User: The target is a bacterial DUF4440 domain-containing protein: MQLAQTDLAQLQELEECLWRSDTRFDHEFMDQTLAPDFFEFGRSGRTYRREDTLGAPAQTIHAVLPLRDFAIQLVEANVALVTYRSEVTYGDVVEHGRRSSIWSKSTRGWQLRFHQGTPIPPEIL
The starting design is a 67-residue minibinder: GSELDRAMKAAGLNHIQRDRVYDQVERAAARGATHEELRAPVRKILDRAGVDPASKEPVFRAGEKHL

Predicted structure:
């Protein structure tokens, strides 16, 4: 089964919304976008739950958009694996990561079920 | 730790910021860093987060216990 072109564009837009300050910290957007059982792994190896991600205090995100190396694969009819490279500036530091997200589509639309980033150290960029 | 986690929550760090601190503490411990070598990168995270100065020292002390 193949993704429709409108699903490809929608998934890319949804993922990129997670990297824009105005949408990432919009409670209504995030509440709709995060699946009820959403979780993510942090760079420290810790697990963070929906309430952590939804309740995070607003901050400015300085991410390069569009997301580089963006790819989407259907795992099942309504389950997509999204992968890309992130480039984010934190003050005087630029961080690169490889990112993965699992999205599922329900009657409510595409919802994010899982996210993980793996840092790319500067020496392998 | 639970002491480090409580100190960071009391300082008002969100989960992203707390995860960044944990990463710095774990990296410092792995390389045998001094207390000052841990404090420098953690201070940058806390400064960028706008943490009240009085709340920084508990985070430093809790992090240093992992070294």
């Amino acid at each position: 089964m193949q993704l429709a072109q409108t699903d490809l564009a929608q998934l890319q837009e949804l993922e990129e919304c997670l990297w824009r300050s105005d949408t990432r910290f919009d409670h209504e957007f995030m509440d709709q976008t995060l699946a009820p059982d959403f979780f993510e792994f942090g760079r420290s190896g810790r697990t963070y739950r929906r309430e952590d991600t939804l309740g995070a205090p607003a901050q400015t995100i300085h991410a390069v958009l569009p997301l580089r190396d963006f790819a989407i694969q259907l795992v099942e009819a309504n389950v997509a694996l999204v992968t890309y490279r992130s480039e984010v500036t934190y003050g005087d530091v630029v961080e690169h990561g490889r990112r993965s997200s699992i999205w599922s589509k329900s009657t409510r639309g595409w919802q994010l079920r899982f996210h993980q980033g793996t840092p790319i150290p500067p020496e392998i960029l | 730790g639970s002491e480090l986690d409580r100190a960071m929550k009391a300082a008002g760090l969100n989960h992203i910021q707390r995860d960044r601190v944990y990463d710095q503490v774990e990296r410092a411990a792995a390389r045998g860093a001094t207390h000052e070598e841990l404090r420098a990168p953690v201070r940058k995270i806390l400064d960028r987060a706008g943490v009240d100065p009085a709340s920084k020292e508990p985070v430093f002390r809790a992090g240093e216990k992992h070294l």
Where do they meet?

Reply: The binder's second helix lies across target E40, the G42–S44 stretch, R46 and Y48, while its third helix reaches target Y90 and D92. All structures and outcomes here are computed, so they are plausible estimates rather than measurements.

User: How does the first trial, H15V/R48S, fare?

Reply: It falls far behind the start in the prediction, with no reliable placement. Binder H15 originally hydrogen-bonds to target E40, and binder R48 rests on target Y90 and pairs with D92. Shorter side chains probably give up these contacts, but the two effects cannot be separated.

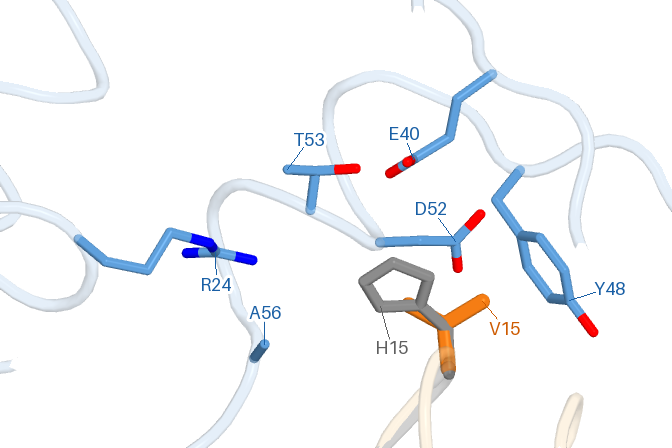
H15V overlaid on the earlier pose near target E40, Y48 and D52, with the old side chain gray, the new one orange and target residues blue. These views use one predicted model apiece and draw its polar contacts as dashes; some don't hold up in repeat predictions, and the text doesn't count them.

User: And R48Y?

Reply: It brings a large predicted gain and becomes the working design. This third-helix position loses its salt bridge to target D92, keeps Y90 and adds G91, while binder D23 gains a salt bridge to target R43. An aromatic ring seems to suit this patch better than a charge.

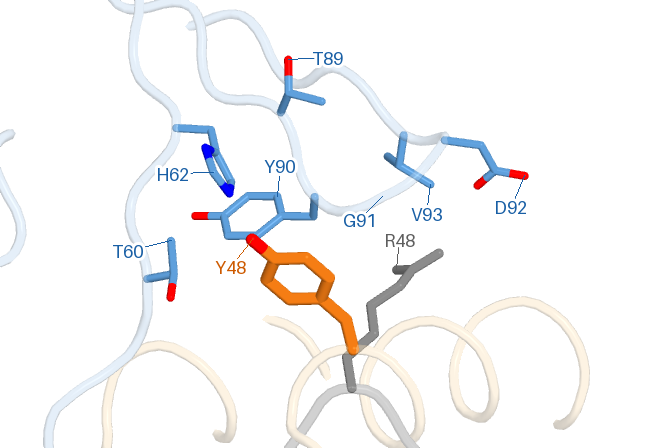
R48Y beside target Y90, G91 and D92.

User: What about D19S/R20M/Y48K?

Reply: Predicted binding is sharply reduced, and no dependable pose emerges. The substitutions put at risk binder D19's hydrogen bonds around target S44, binder R20's salt bridge to target E95, and the ring against target Y90. Any of these could matter.

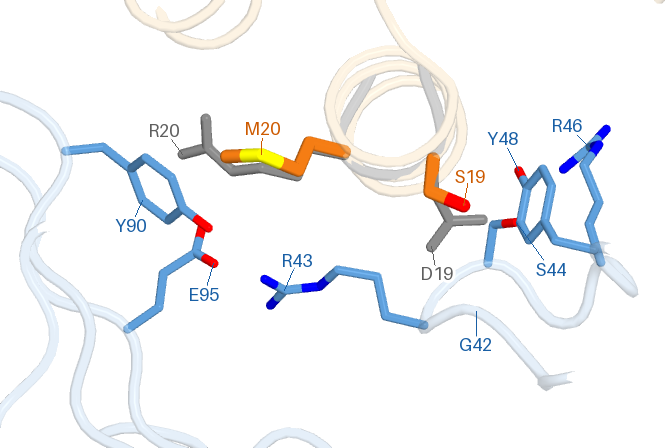
D19S and R20M overlaid on the earlier pose near target S44, Y90 and E95.

User: What does Y22K do?

Reply: It underperforms badly in silico, leaving the binder's position uncertain. Binder Y22, on the second helix, lies against target R46. Aromatic rings pack well on arginine, whereas lysine presumably removes that surface and adds repulsion.

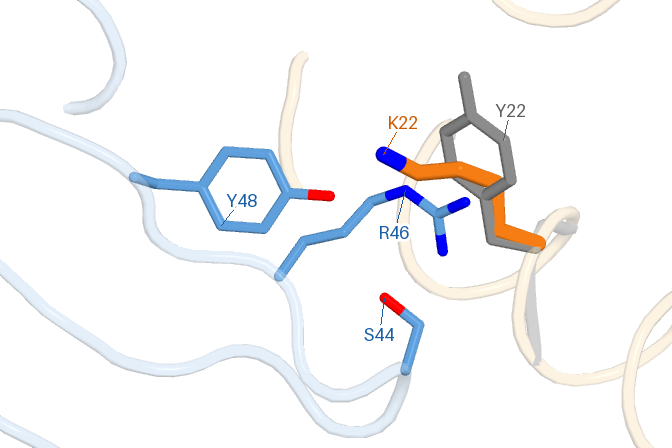
Y22K overlaid on the earlier pose near target R46.

User: How about N14Y/D23W?

Reply: The pair gives a large predicted loss, without a credible pose. Binder N14, in a loop, hydrogen-bonds to target Q59 and the P57 backbone, and binder D23 pairs with target R43. Either bulky replacement might disturb the fit.

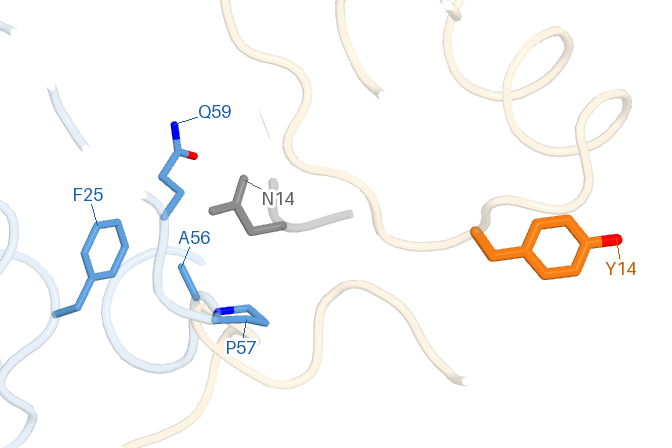
N14Y overlaid on the earlier pose near target A56, P57 and Q59.

User: And Y22W/E26D?

Reply: This comes out ahead in the prediction, and both substitutions join the working design. Binder W22 still lies against target R46, and D26 keeps the salt bridge to it, though E26's contact with target S44 disappears. The broader ring may cover the arginine better, but neither substitution is tested alone.

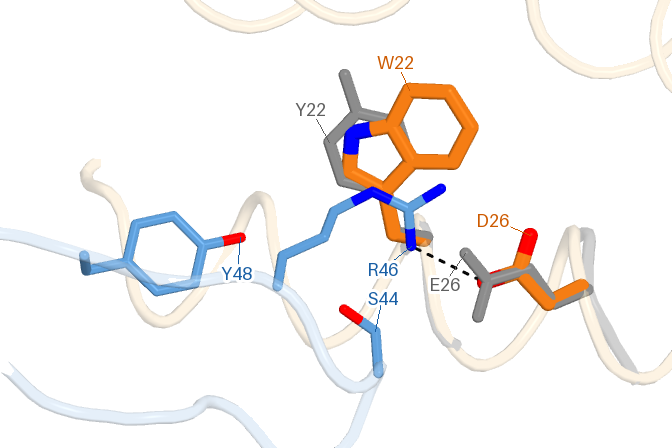
Y22W and E26D beside target S44, R46 and Y48.

User: What happens with H15N?

Reply: Predicted binding is essentially unchanged, so H15 stays. Asparagine still touches target Y48 and D52 but loses T53 and the hydrogen bonds to E40 and the D52 backbone, suggesting those bonds are dispensable.

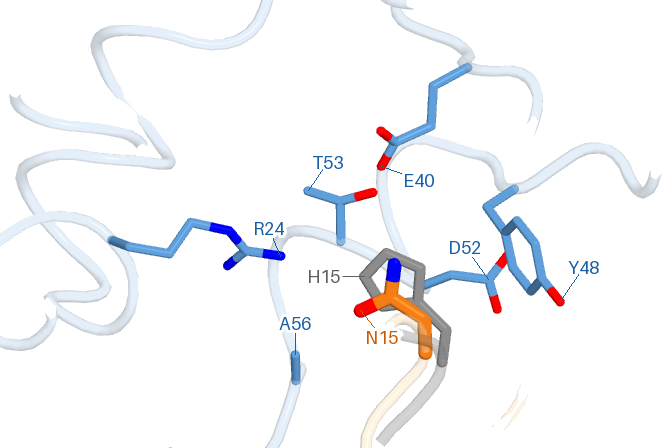
H15N beside target E40, Y48, D52 and T53.

User: And G12K/K44R/Y48R?

Reply: It underperforms the working design in silico. Binder G12 only grazes target P57, and lysine there finds no lasting partner. Binder position 44 loses its salt bridge to target D92, while R48 forms one and touches target Y90 and V93. Binder D23 also loses its pairing with target R43, which now has binder R20's like charge nearby. Losing the ring plausibly contributes, given the R48Y result.

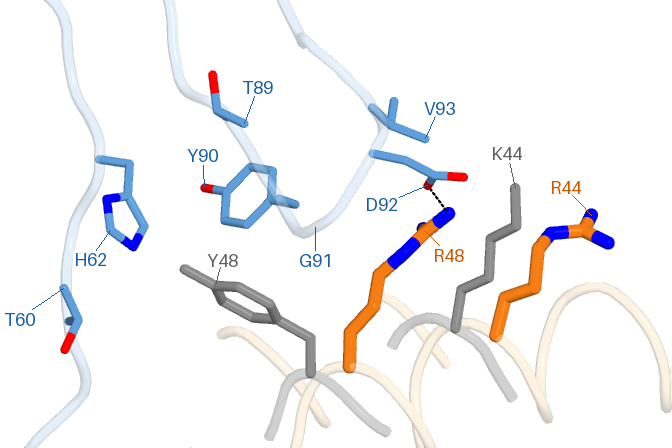
Y48R and K44R beside target Y90, D92 and V93.

User: What does D26N change?

Reply: The prediction comes out about level, and D26 is kept. The salt bridge to target R46 gives way to a hydrogen bond with the target's S44 backbone, which may compensate.

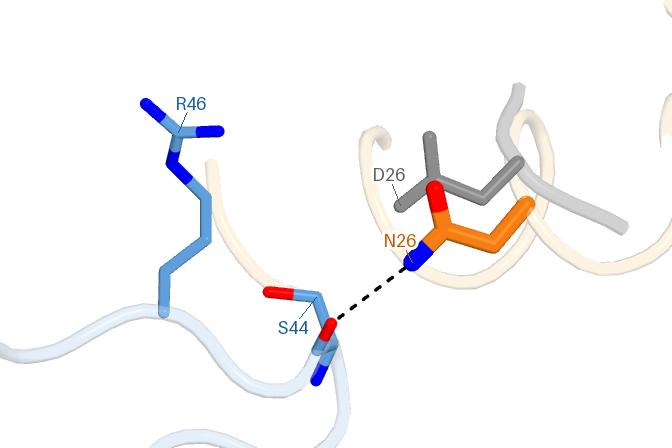
D26N beside target S44 and R46.

User: How does R20D fare?

Reply: The result is a large predicted loss. Binder R20 lies on target Y90 and pairs with E95. Aspartate pairs with target R43 instead, while binder D23 loses that partner and contacts with target P57 and Q59 are thinned. Reversing the charge appears to unsettle the wider interface.

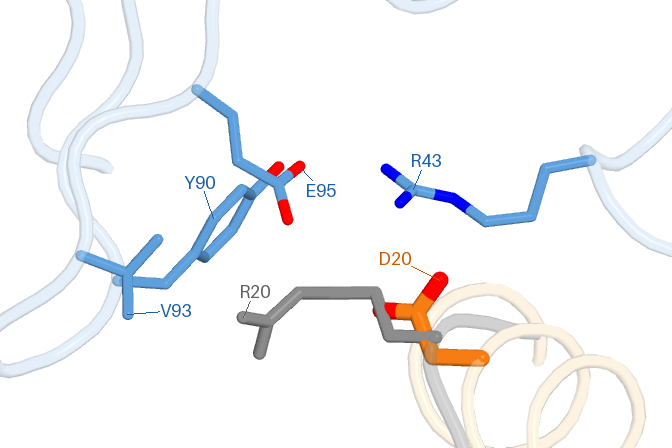
R20D beside target R43, Y90 and E95.

User: And R31T?

Reply: It makes no appreciable difference in silico and is not carried forward. Neither side chain at this second-helix position keeps up any contact with the target.

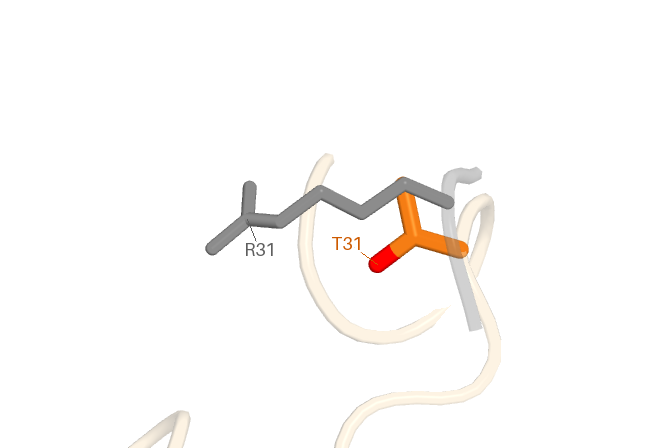
R31T, with no target residue near enough to draw.

User: What about D23Y?

Reply: Predicted binding holds about steady, so the working design stands. Tyrosine gives up target R43, salt bridge included, but keeps S44 and reaches P119. New packing may offset the lost charge pair.

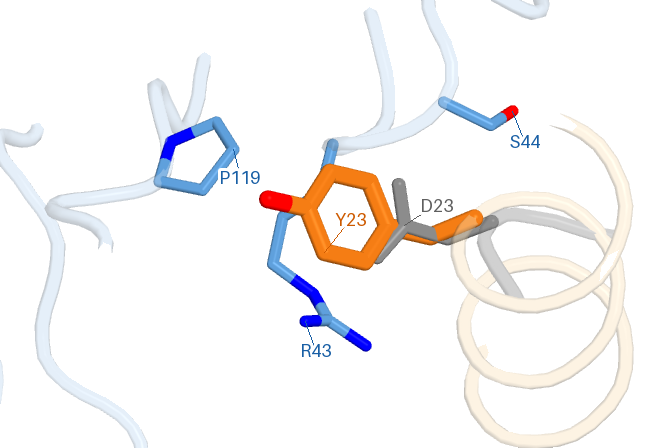
D23Y beside target R43, S44 and P119.

User: And Q17N/D23L/F60Y?

Reply: It outperforms the working design in silico and replaces it. Binder N17 hydrogen-bonds to target Q59, which glutamine merely touches. Binder L23 lies against target R43 and S44 without a salt bridge, and position 60, on the fourth helix, has no lasting target contact either way. Elsewhere, binder I45 meets target Y90, and binder Y48 trades target G91 for H62 and a hydrogen bond to the T60 backbone. No single substitution can be credited.

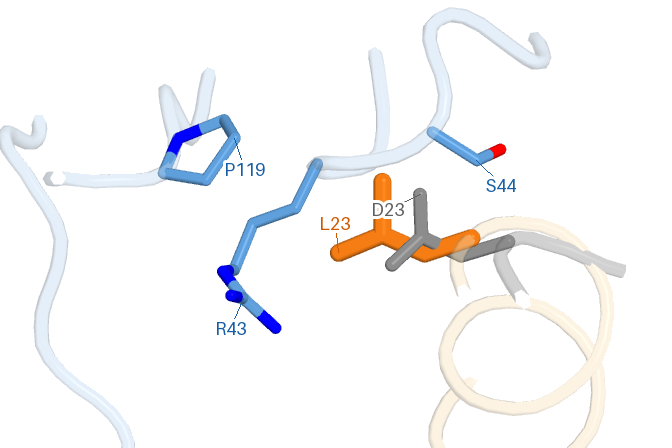
D23L beside target R43, S44 and P119.

User: What does D19N do?

Reply: Predicted binding is greatly reduced. Asparagine keeps hydrogen bonds to the side chains of target S44 and Y48 but loses those to the R43 and S44 backbone. Backbone NH groups probably favor aspartate's charge and two accepting oxygens. Binder I45 and Y48 also lose contact with target Y90 and H62, respectively.

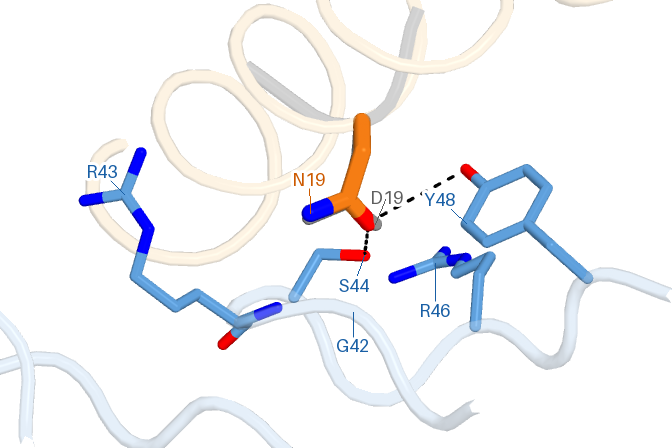
D19N beside target G42, R43, S44 and Y48.

User: And D19V?

Reply: It comes out far behind in the prediction, with no trustworthy pose. Valine's side chain cannot hydrogen-bond, so it presumably leaves aspartate's polar partners on the target unsatisfied.

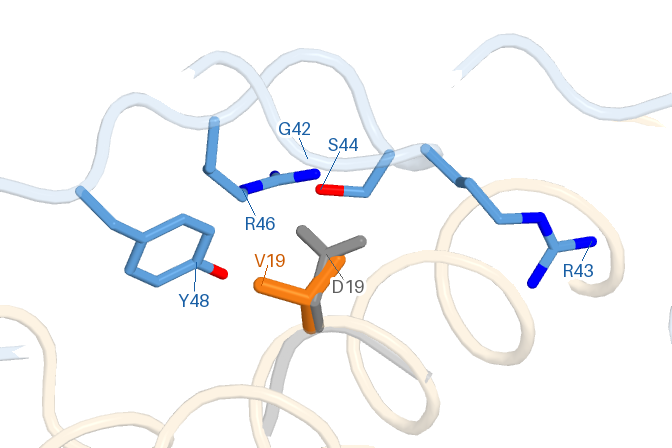
D19V overlaid on the earlier pose near target R43, S44 and Y48.

User: How about D19S/K44Y/I45R?

Reply: This trial underperforms heavily in silico, and the binder cannot be placed reliably. Losing D19 may be enough, judging by the single substitutions, though binder K44's pairing with target D92 and I45's packing on target Y90 are also at stake.

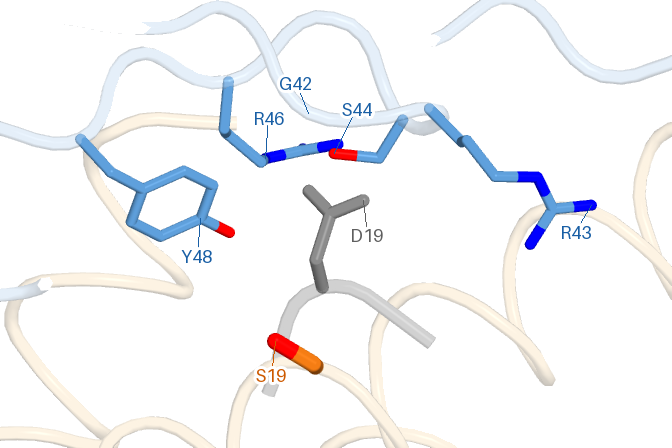
D19S overlaid on the earlier pose near target R43, S44 and Y48.

User: And G12Y/D19W/R20F?

Reply: The predicted loss is large, with no convincing pose. Rings replace binder D19 and R20, both sensitive in single substitutions, probably removing their polar links to target S44 and E95. The contacts say little about G12Y's share.

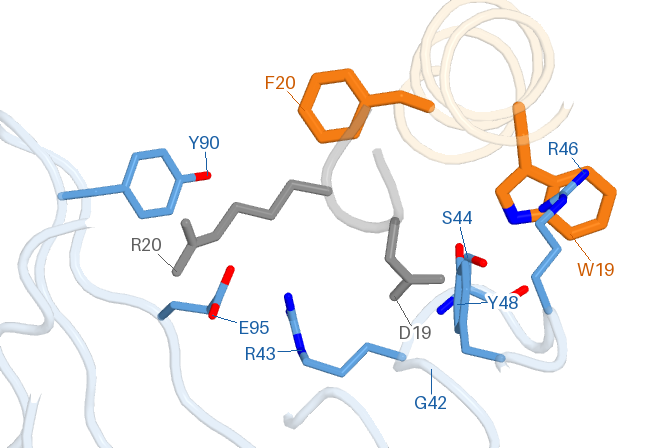
D19W and R20F overlaid on the earlier pose near target S44, Y48, Y90 and E95.

User: Which design ranks best overall?

Reply: The one carrying Q17N/Y22W/D23L/E26D/R48Y/F60Y, which is far ahead of the start in the prediction and has a confidently modelled interface: GSELDRAMKAAGLNHINRDRVWLQVDRAAARGATHEELRAPVRKILDYAGVDPASKEPVYRAGEKHL

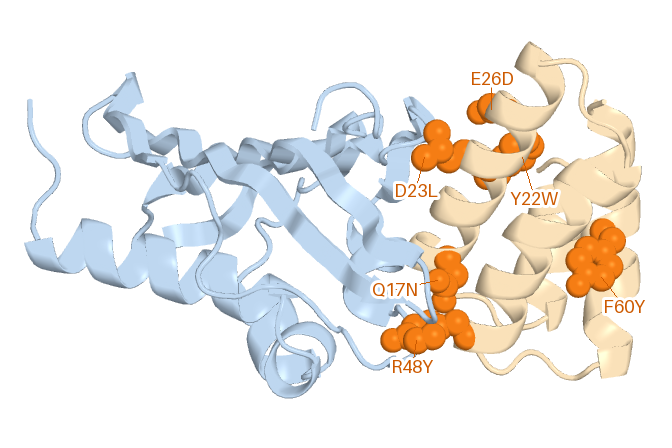
The final complex, with the target pale blue, the binder pale orange and side chains that differ from the start as orange spheres.

User: What does this target want from a binder?

Reply: The predictions favor aspartate at binder position 19, hydrogen-bonding to the target's R43–S44 backbone and Y48. They also favor arginine at 20 against target Y90 and E95, an aromatic ring at 22 against target R46, and tyrosine at 48 beside target Y90.

Other binder positions look more forgiving: 15 takes histidine or asparagine, 26 an acid or asparagine, and 23 aspartate, tyrosine or, alongside other substitutions, leucine. Asparagines at 14 and 17 bond to target Q59, and binder K44 and I45 meet target D92 and Y90, though none is tested alone.

The predictions argue against replacing binder D19, even with asparagine, and against an acid at 20 or lysine at 22. A salt bridge is no guarantee of a predicted gain, since packing at 23 and 48 does as well or better in silico.